# Reading a nanobody interface on SdhE, one change at a time

An arginine sits on one helix of this target with acidic side chains close by in the same site. It carries a positive charge on a long, flexible arm, so a binder can meet it with an opposite charge, lay a greasy side chain along it, or do both. Keep that arginine in mind as you read the interface.

The target is the FAD assembly factor SdhE from Granulosicoccus, possibly one domain of it. Proteins of this family help attach the FAD cofactor to succinate dehydrogenase. The binder is a nanobody, a single antibody domain that makes most of its contacts through three loops, CDR1, CDR2 and CDR3. Both chains are numbered sequentially from their first residue.

Target sequence: MNVEAEKLSKLRWRCRRGMRELDQAMRAYLDDHYVAASADEQALFEELQDLQDPDLFKLISGKAKEARYQIILDKMSFTLASRT

Starting nanobody: QVQLQESGGGSVQAGGSLRLSCVASGSDISKLLMDWYRQAPGKQRELVAGIVTRDHLLYGDFVKGRFTISRDNAKNTVYLQMDSLKPEDTAVYYCAALDFSRYKGIQTYWGHGTQVTVSS

Predicted complex (target, then binder):
């Protein structure tokens, strides 16, 4: 398994946060957007994965607004809406 | 408490350059997520640039390669080099620091801003 496949496997594993909303949003972005995203956006997604679950939940749910993440958060919202 | 002080703003002709500085106190910038924003009158505050990692940076679409964010951890300072300035770059520029405290959640600290004015 090559280095990129190992990285994707780790990222997919880290999408399992134990909260349905977080799991769904993180997996949706990874499945639909991550591989095609720029290296800078990929690094930003990885930064999001490093956040504590309460902070991540506030951002994904819209309870907190941080413009630096908006490009990823918009894609998560669109992906979830499309699947529902 | 994190405090941020911007400097380096001023008036320049279109095509000119400015270098903004943001000195932080109260915490090491290596522990913070550091961004630059701007706000023109009557407009929403918008992301200009941000640091994700040493090798990965964020820029607003309008930057189009004209601006460069950087930092010097030893001086606890973040910079914004602005080249090829246009009149539409006229705005107040703000330094921002995001601190992800496990006890307080996401904390955003703002500088007071520095005016950049670009004449035709």
């Amino acid at each position: 398994m090559n280095v990129e496949a190992e990285k994707l496997s780790k990222l997919r594993w880290r999408c399992r946060r134990g909260m349905r909303e977080l799991d769904q949003a993180m997996r949706a972005y990874l499945d639909d957007h991550y591989v095609a995203a720029s290296a800078d956006e990929q690094a930003l997604f990885e930064e999001l994965q490093d956040l504590q679950d309460p902070d991540l939940f506030k951002l994904i749910s819209g309870k907190a607004k941080e413009a630096r993440y908006q490009i990823i958060l918009d894609k998560m919202s669109f992906t979830l809406a499309s699947r529902t | 408490q994190v405090q941020l002080q911007e400097s380096g703003g001023g008036s320049v002709q279109a095509g000119g350059s400015l270098r903004l500085s943001c000195v932080a106190s109260g915490s090491d910038i290596s522990k913070l997520l550091m961004d630059w924003y701007r706000q023109a009158p009557g407009k929403q505050r918008e992301l200009v640039a941000g640091i994700v990692t040493r090798d990965h940076l964020l820029y607003g679409d309008f930057v189009k390669g004209r601006f460069t964010i950087s930092r010097d951890n030893a001086k606890n300072t973040v910079y914004l080099q602005m080249d090829s300035l246009k009149p539409e770059d006229t705005a107040v520029y703000y330094c921002a620091a995001l601190d992800f405290s496990r006890y307080k959640g996401i904390q955003t600290y703002w500088g007071h801003g520095t005016q950049v004015t670009v004449s035709s």

The structures and the outcomes below are all model predictions, and laboratory experiments might show different effects on binding.

The arginine is the target's R68. In the starting model, the binder's D35 in CDR1 formed a salt bridge with it, and L33 packed on it and on the target's E47. From CDR2, V52 packed on the target's A43, L44 and E47, L58 on L44 and R68, and H56 on A39, D40 and A43, with a hydrogen bond to D40. The backbone of I51 hydrogen-bonded to R68. From CDR3, F100 packed on the target's L51 and Y69, I106 on D55, L59 and E66, and L98 on E66, while T108 hydrogen-bonded to E66. Framework residue Y37 packed on A67.

In each round, one or two changes were made to the best design so far. Try to guess each result before reading on.

## Round 1: I106->V

Grafting I106->V onto the starting design was predicted to loosen its grip on the target. I106 sits in CDR3, where it had packed on the target's D55, L59 and E66. The model did not place V106 reliably, so its new contacts cannot be read. Valine is also greasy but smaller than isoleucine, and it may have filled this patch less well. The starting design remained the one to beat.

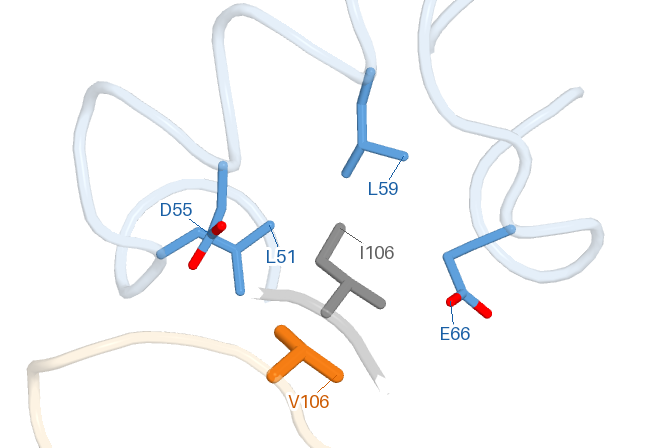
I106->V in the binder, with the old side chain in gray, the new one in orange, and the target's L51, D55, L59 and E66 in blue. Here and below, any dashes link polar atoms that lie close in one sampled model; only those that persist from model to model count as bonds in the text.

## Round 2: F100->I

Upon F100->I, the complex with the target was predicted to form more readily. In CDR3, F100 had packed on the target's L51 and Y69, whereas I100 kept only L51. The gains lay elsewhere, in CDR2: T53 now packed on A43, and R54 formed a salt bridge with E46, although R54 also sat near the like-charged K7. The hydrogen bond from T108 to E66 was lost. The new charge pairing may have outweighed the lost aromatic contact. I100 was carried forward.

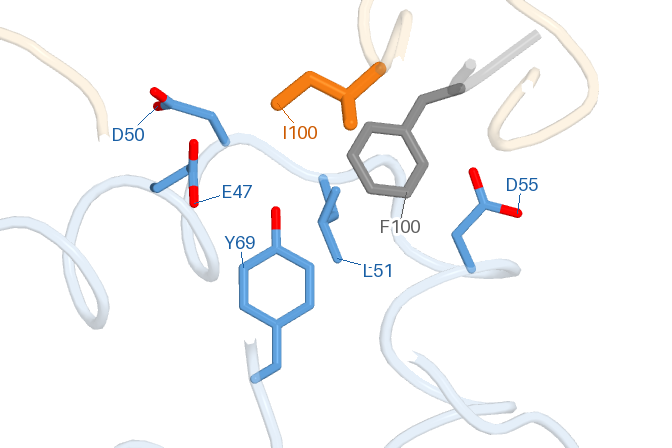
F100->I in the binder, shown with the target's E47, D50, L51, D55 and Y69.

## Round 3: L57->T and T108->R

The variant with L57->T and T108->R was predicted to show stronger binding than the best design so far. Position 57, in CDR2, held the target's D40 through a backbone hydrogen bond, and that bond survived the swap from a greasy to a polar side chain. In CDR3, T108 had only grazed E66, while R108 formed a salt bridge with it. Nearby, L98 now packed on E66, and I106 gave up its packing there but gained a backbone hydrogen bond to D55.

The opposite charges of R108 and E66 offer a plausible reason, but the two changes were never tested apart. Both were kept.

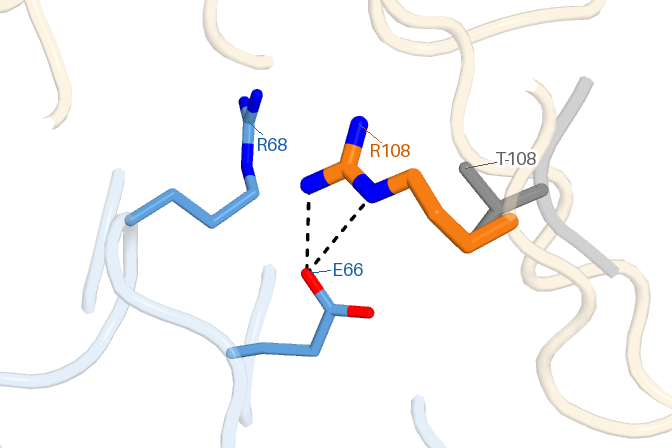
T108->R in the binder, shown with the target's E66 and R68.

## Round 4: R54->F and S101->R

With R54->F and S101->R in place, predicted binding to the target was about the same as for the best design so far. R54, in CDR2, had paired with the target's E46 while sitting close to K7. F54 made no lasting contact. In CDR3, S101 had been only marginally near Q52, and R101 found no stable partner either.

Losing a salt bridge at no visible cost is surprising. Perhaps the pull of E46 on R54 had been partly cancelled by the push from K7. The pair was not adopted, so R54 and S101 stayed.

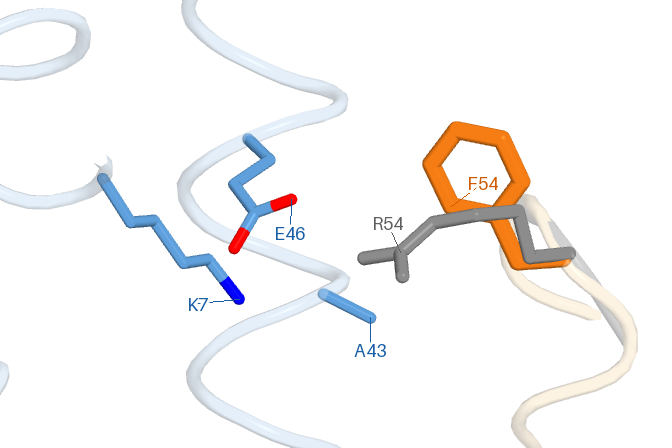
R54->F in the binder, shown with the target's K7, A43 and E46.

## Round 5: L33->F

Following L33->F, this binder was predicted to bind the target more weakly. The residue lies in CDR1, and its listed contacts did not change: both L33 and F33 packed on the target's E47 and R68. The contacts therefore do not explain the drop. Phenylalanine is larger and more rigid than leucine, and it may have fitted less comfortably, but that is only a guess. L33 was retained.

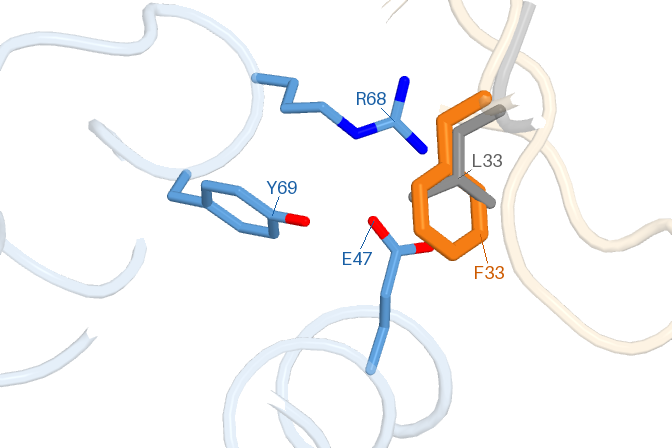
L33->F in the binder, shown with the target's E47, R68 and Y69.

## Round 6: D35->E and S101->T

Flagging D35->E with S101->T: probably much looser than the best design so far. D35, in CDR1, had formed the salt bridge with the target's R68. Glutamate carries the same negative charge on a side chain one carbon longer, yet the model gave no trustworthy position for E35. The same was true of T101 in CDR3, where S101 had made only marginal contact with Q52.

The extra length at position 35 may have spoiled the fit, though this pair cannot separate the two changes. Neither went forward.

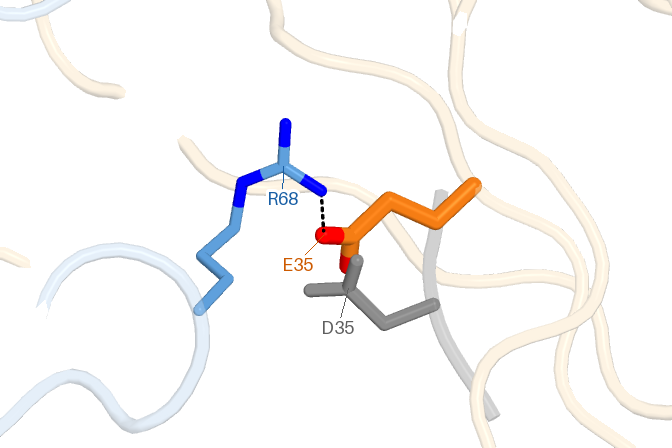
D35->E in the binder, shown with the target's R68.

## Round 7: L58->V and R102->Y

Grafting L58->V and R102->Y onto the best design so far was predicted to leave its grip on the target unchanged. In CDR2, L58 had packed on the target's L44 and R68, and the smaller V58 only skimmed them. In CDR3, R102 had packed on Q52 and hydrogen-bonded to it through its backbone, while Y102 kept just a trace of that contact. The backbone hydrogen bond from I106 to D55 also disappeared.

So several contacts thinned without a predicted penalty, and the contact list does not say why. L58 and R102 were kept.

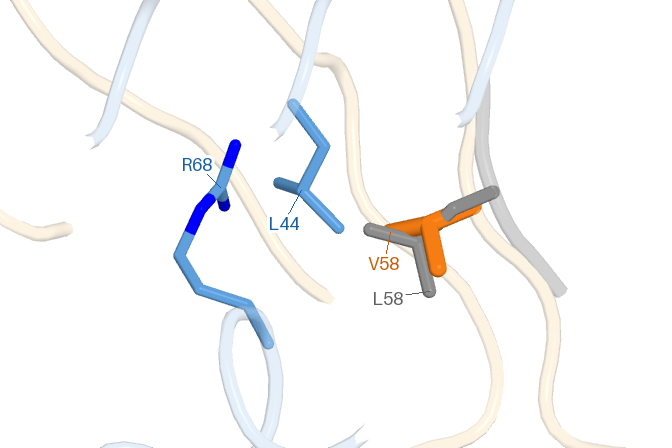
L58->V in the binder, shown with the target's L44 and R68.

## Round 8: V52->I and S101->A

Upon V52->I and S101->A, the complex with the target was predicted to form less readily. V52, in CDR2, had packed on the target's A43, L44 and E47. I52 still packed on A43 and L44, but it exchanged E47 for D40. In CDR3, the slight contact between S101 and Q52 vanished with alanine.

The larger isoleucine may have been a poorer fit in a spot that suited valine, but the two changes came together. The best design so far was unaltered.

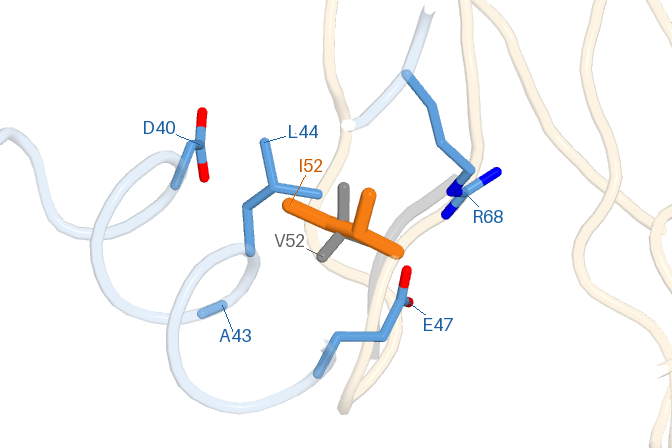
V52->I in the binder, shown with the target's D40, A43, L44, E47 and R68.

## Round 9: I100->K and I106->M

The variant with I100->K and I106->M was expected to show stronger predicted binding than the best design so far. Both positions are in CDR3. K100 packed on the target's L51, just as I100 had. I106 had packed on L51 and D55 and hydrogen-bonded to D55 through its backbone. M106 lost that bond but packed on L51, D55 and L59.

Methionine's long, flexible, greasy side chain may have suited this patch, though the pair does not show how much each change contributed. Both were carried forward.

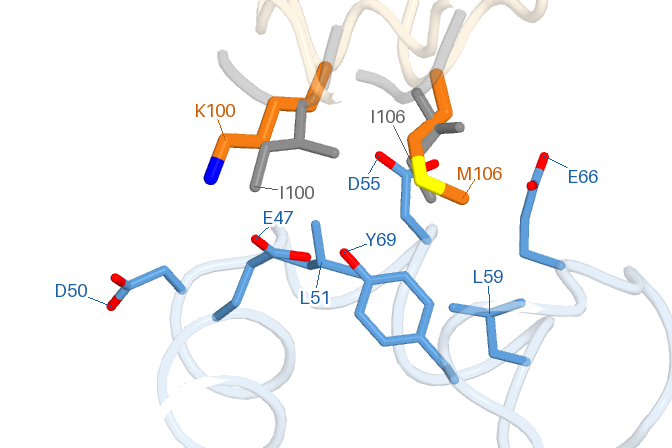
I106->M and I100->K in the binder, shown with the target's E47, D50, L51, D55, L59, E66 and Y69.

## Round 10: V52->G and L98->Q

With V52->G and L98->Q in place, predicted binding to the target was much weaker than for the best design so far. V52 had packed on the target's A43, L44 and E47 from CDR2, and L98 had packed on E66 from CDR3. Neither replacement could be located with confidence.

Glycine has no side chain to pack, and glutamine is more polar than leucine, so a loss of greasy contact is a reasonable inference. How the blame divides is unknown. V52 and L98 stayed.

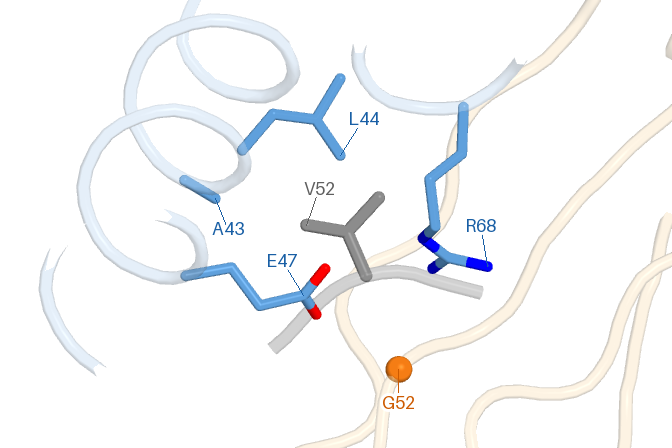
V52->G in the binder, shown with the target's A43, L44, E47 and R68.

## Round 11: D35->Q

Following D35->Q, this binder was predicted to bind the target far more weakly. This time position 35 in CDR1 was changed alone. D35 had formed a salt bridge with the target's R68. Glutamine is polar but uncharged, so it cannot replace that bridge, and the model offered no dependable placement for it. The loss of negative charge opposite R68 is the likely reason. D35 remained in place.

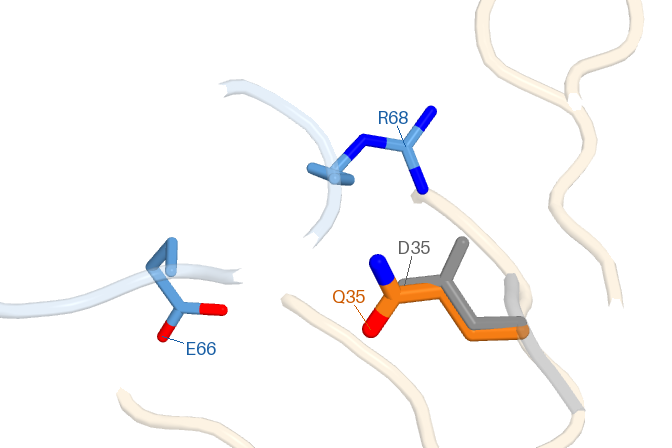
D35->Q in the binder, laid onto the earlier design's pose, with the target's E66 and R68.

## Round 12: D35->S

Flagging D35->S: probably far looser than the best design so far. Serine is small, polar and uncharged. It too lacked the negative charge needed for the salt bridge with the target's R68, and its position in the model was too uncertain to interpret. As with glutamine, the missing charge is the simplest explanation. Aspartate was kept.

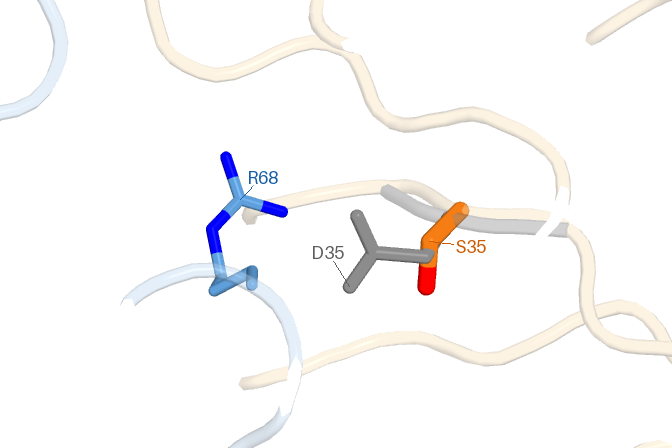
D35->S in the binder, laid onto the earlier design's pose, with the target's R68.

## Round 13: G105->S

Grafting G105->S onto the best design so far was predicted to leave its grip on the target unchanged. This CDR3 residue lies at the margin of the interface. Both G105 and S105 made only faint contact with the target's D55, and adding a small polar side chain brought no new partner. With so little contact before or after, a flat result is unsurprising. G105 was left in place.

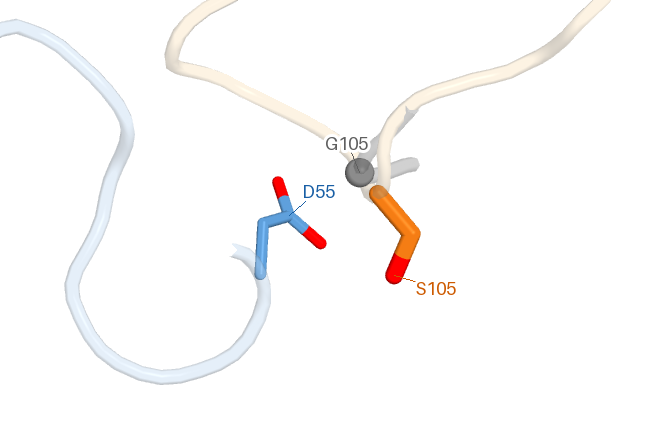
G105->S in the binder, shown with the target's D55.

## Round 14: G50->Q and V52->Y

Upon G50->Q and V52->Y, the complex with the target was predicted to form far less readily. Both positions belong to CDR2. G50 had lightly touched the target's R68, and V52 had packed on A43, L44 and E47. The model could not settle either new side chain.

Both replacements are much bulkier than the originals, so crowding is a fair suspicion, but the pair does not reveal which one mattered more. G50 and V52 were retained.

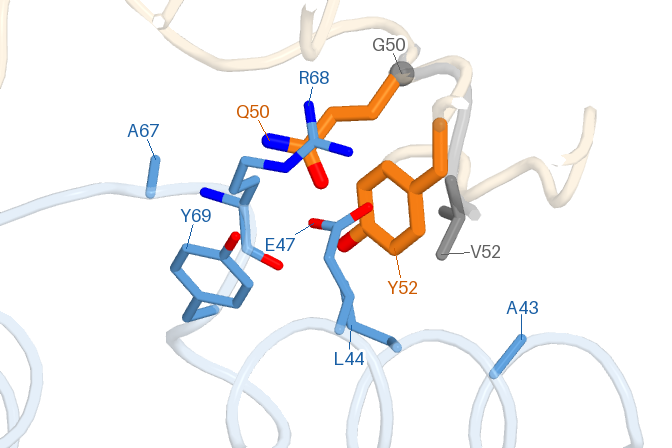
V52->Y and G50->Q in the binder, laid onto the earlier design's pose, with the target's A43, L44, E47, A67, R68 and Y69.

## Round 15: L58->W and R108->K

The variant with L58->W and R108->K was predicted to show far weaker binding than the best design so far. In CDR2, L58 had packed on the target's L44, while W58 packed on I71 instead. Its neighbour T53 lost its packing on A43 and E47, along with its backbone hydrogen bond to E47. In CDR3, K108 preserved the salt bridge with E66.

The bulk of tryptophan may have disturbed CDR2, though the lysine change cannot be cleared of blame. Neither was adopted.

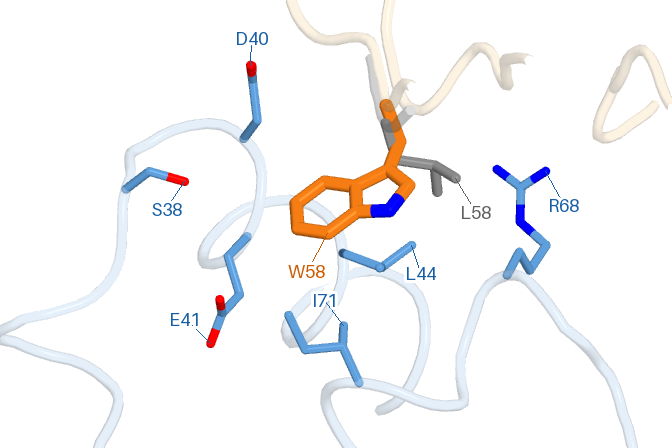
L58->W in the binder, shown with the target's S38, D40, E41, L44, R68 and I71.

## Round 16: L98->K and G105->N

With L98->K and G105->N in place, predicted binding to the target was far weaker than for the best design so far. All of this took place in CDR3. K98 still packed on the target's E66 and even added a salt bridge to it. N105 lost the faint contact that G105 had made with D55. Elsewhere, K100 no longer packed on L51, and M106 no longer packed on L59.

The added charge pairing may not have compensated for those losses, and the share due to each change is unresolved. The best design so far stood.

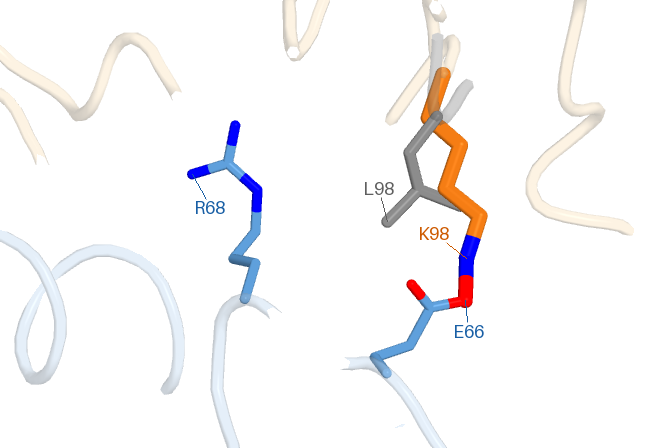
L98->K in the binder, shown with the target's E66 and R68.

## The overall best design

The best design overall was the one from round 9. It differs from the start by L57->T, F100->K, I106->M and T108->R, and it was predicted to bind far better than the start. Its modelled interface is held with moderate confidence.

Final nanobody: QVQLQESGGGSVQAGGSLRLSCVASGSDISKLLMDWYRQAPGKQRELVAGIVTRDHTLYGDFVKGRFTISRDNAKNTVYLQMDSLKPEDTAVYYCAALDKSRYKGMQRYWGHGTQVTVSS

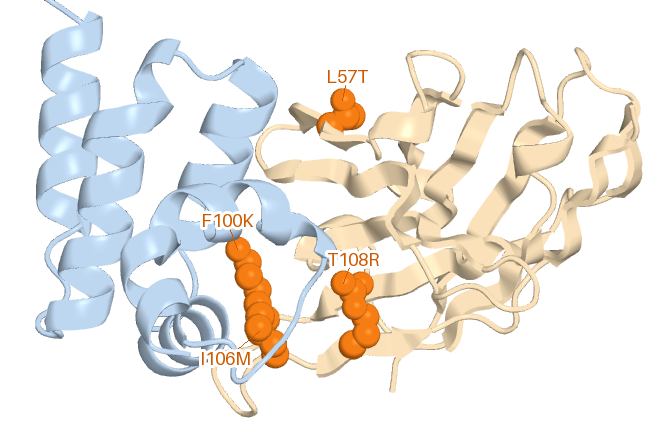
The whole final complex, with the target in pale blue, the binder in pale orange, and the side chains that differ from the start as orange spheres.

## What this target wants from a binder

The predictions favor an aspartate at binder position 35, facing the target's R68. Glutamine and serine, each tried alone, were both far worse. Glutamate also did badly, though it came with a second change, so charge appears necessary and length may matter too.

Around that charge, they favor modest greasy side chains. Leucine at 33 did better than phenylalanine. Valine at 52, against the target's A43, L44 and E47, outdid isoleucine, glycine and tyrosine, although each of those had a partner change. At 58, valine in a pair cost nothing, while tryptophan was in a pair that did much worse. Large aromatic residues are therefore risky here.

In CDR3, the predictions favor a flexible greasy residue at 106, over the target's L51, D55 and L59: methionine arrived in a winning pair, and valine alone was worse than isoleucine. At 100, isoleucine improved on phenylalanine, and lysine later joined the winning pair with methionine. At 108, arginine suits the acidic E66, but its gain was shared with the change at 57. Leucine at 98 is worth keeping, since the pairs containing glutamine or lysine there both failed badly. The lysine case also warns that a new salt bridge does not guarantee a better prediction.

Positions 54, 101, 102 and 105 look more forgiving, but only for some substitutions, and mostly on evidence from pairs. I51, H56 and Y37 also touch the target but were never varied, so their importance remains open.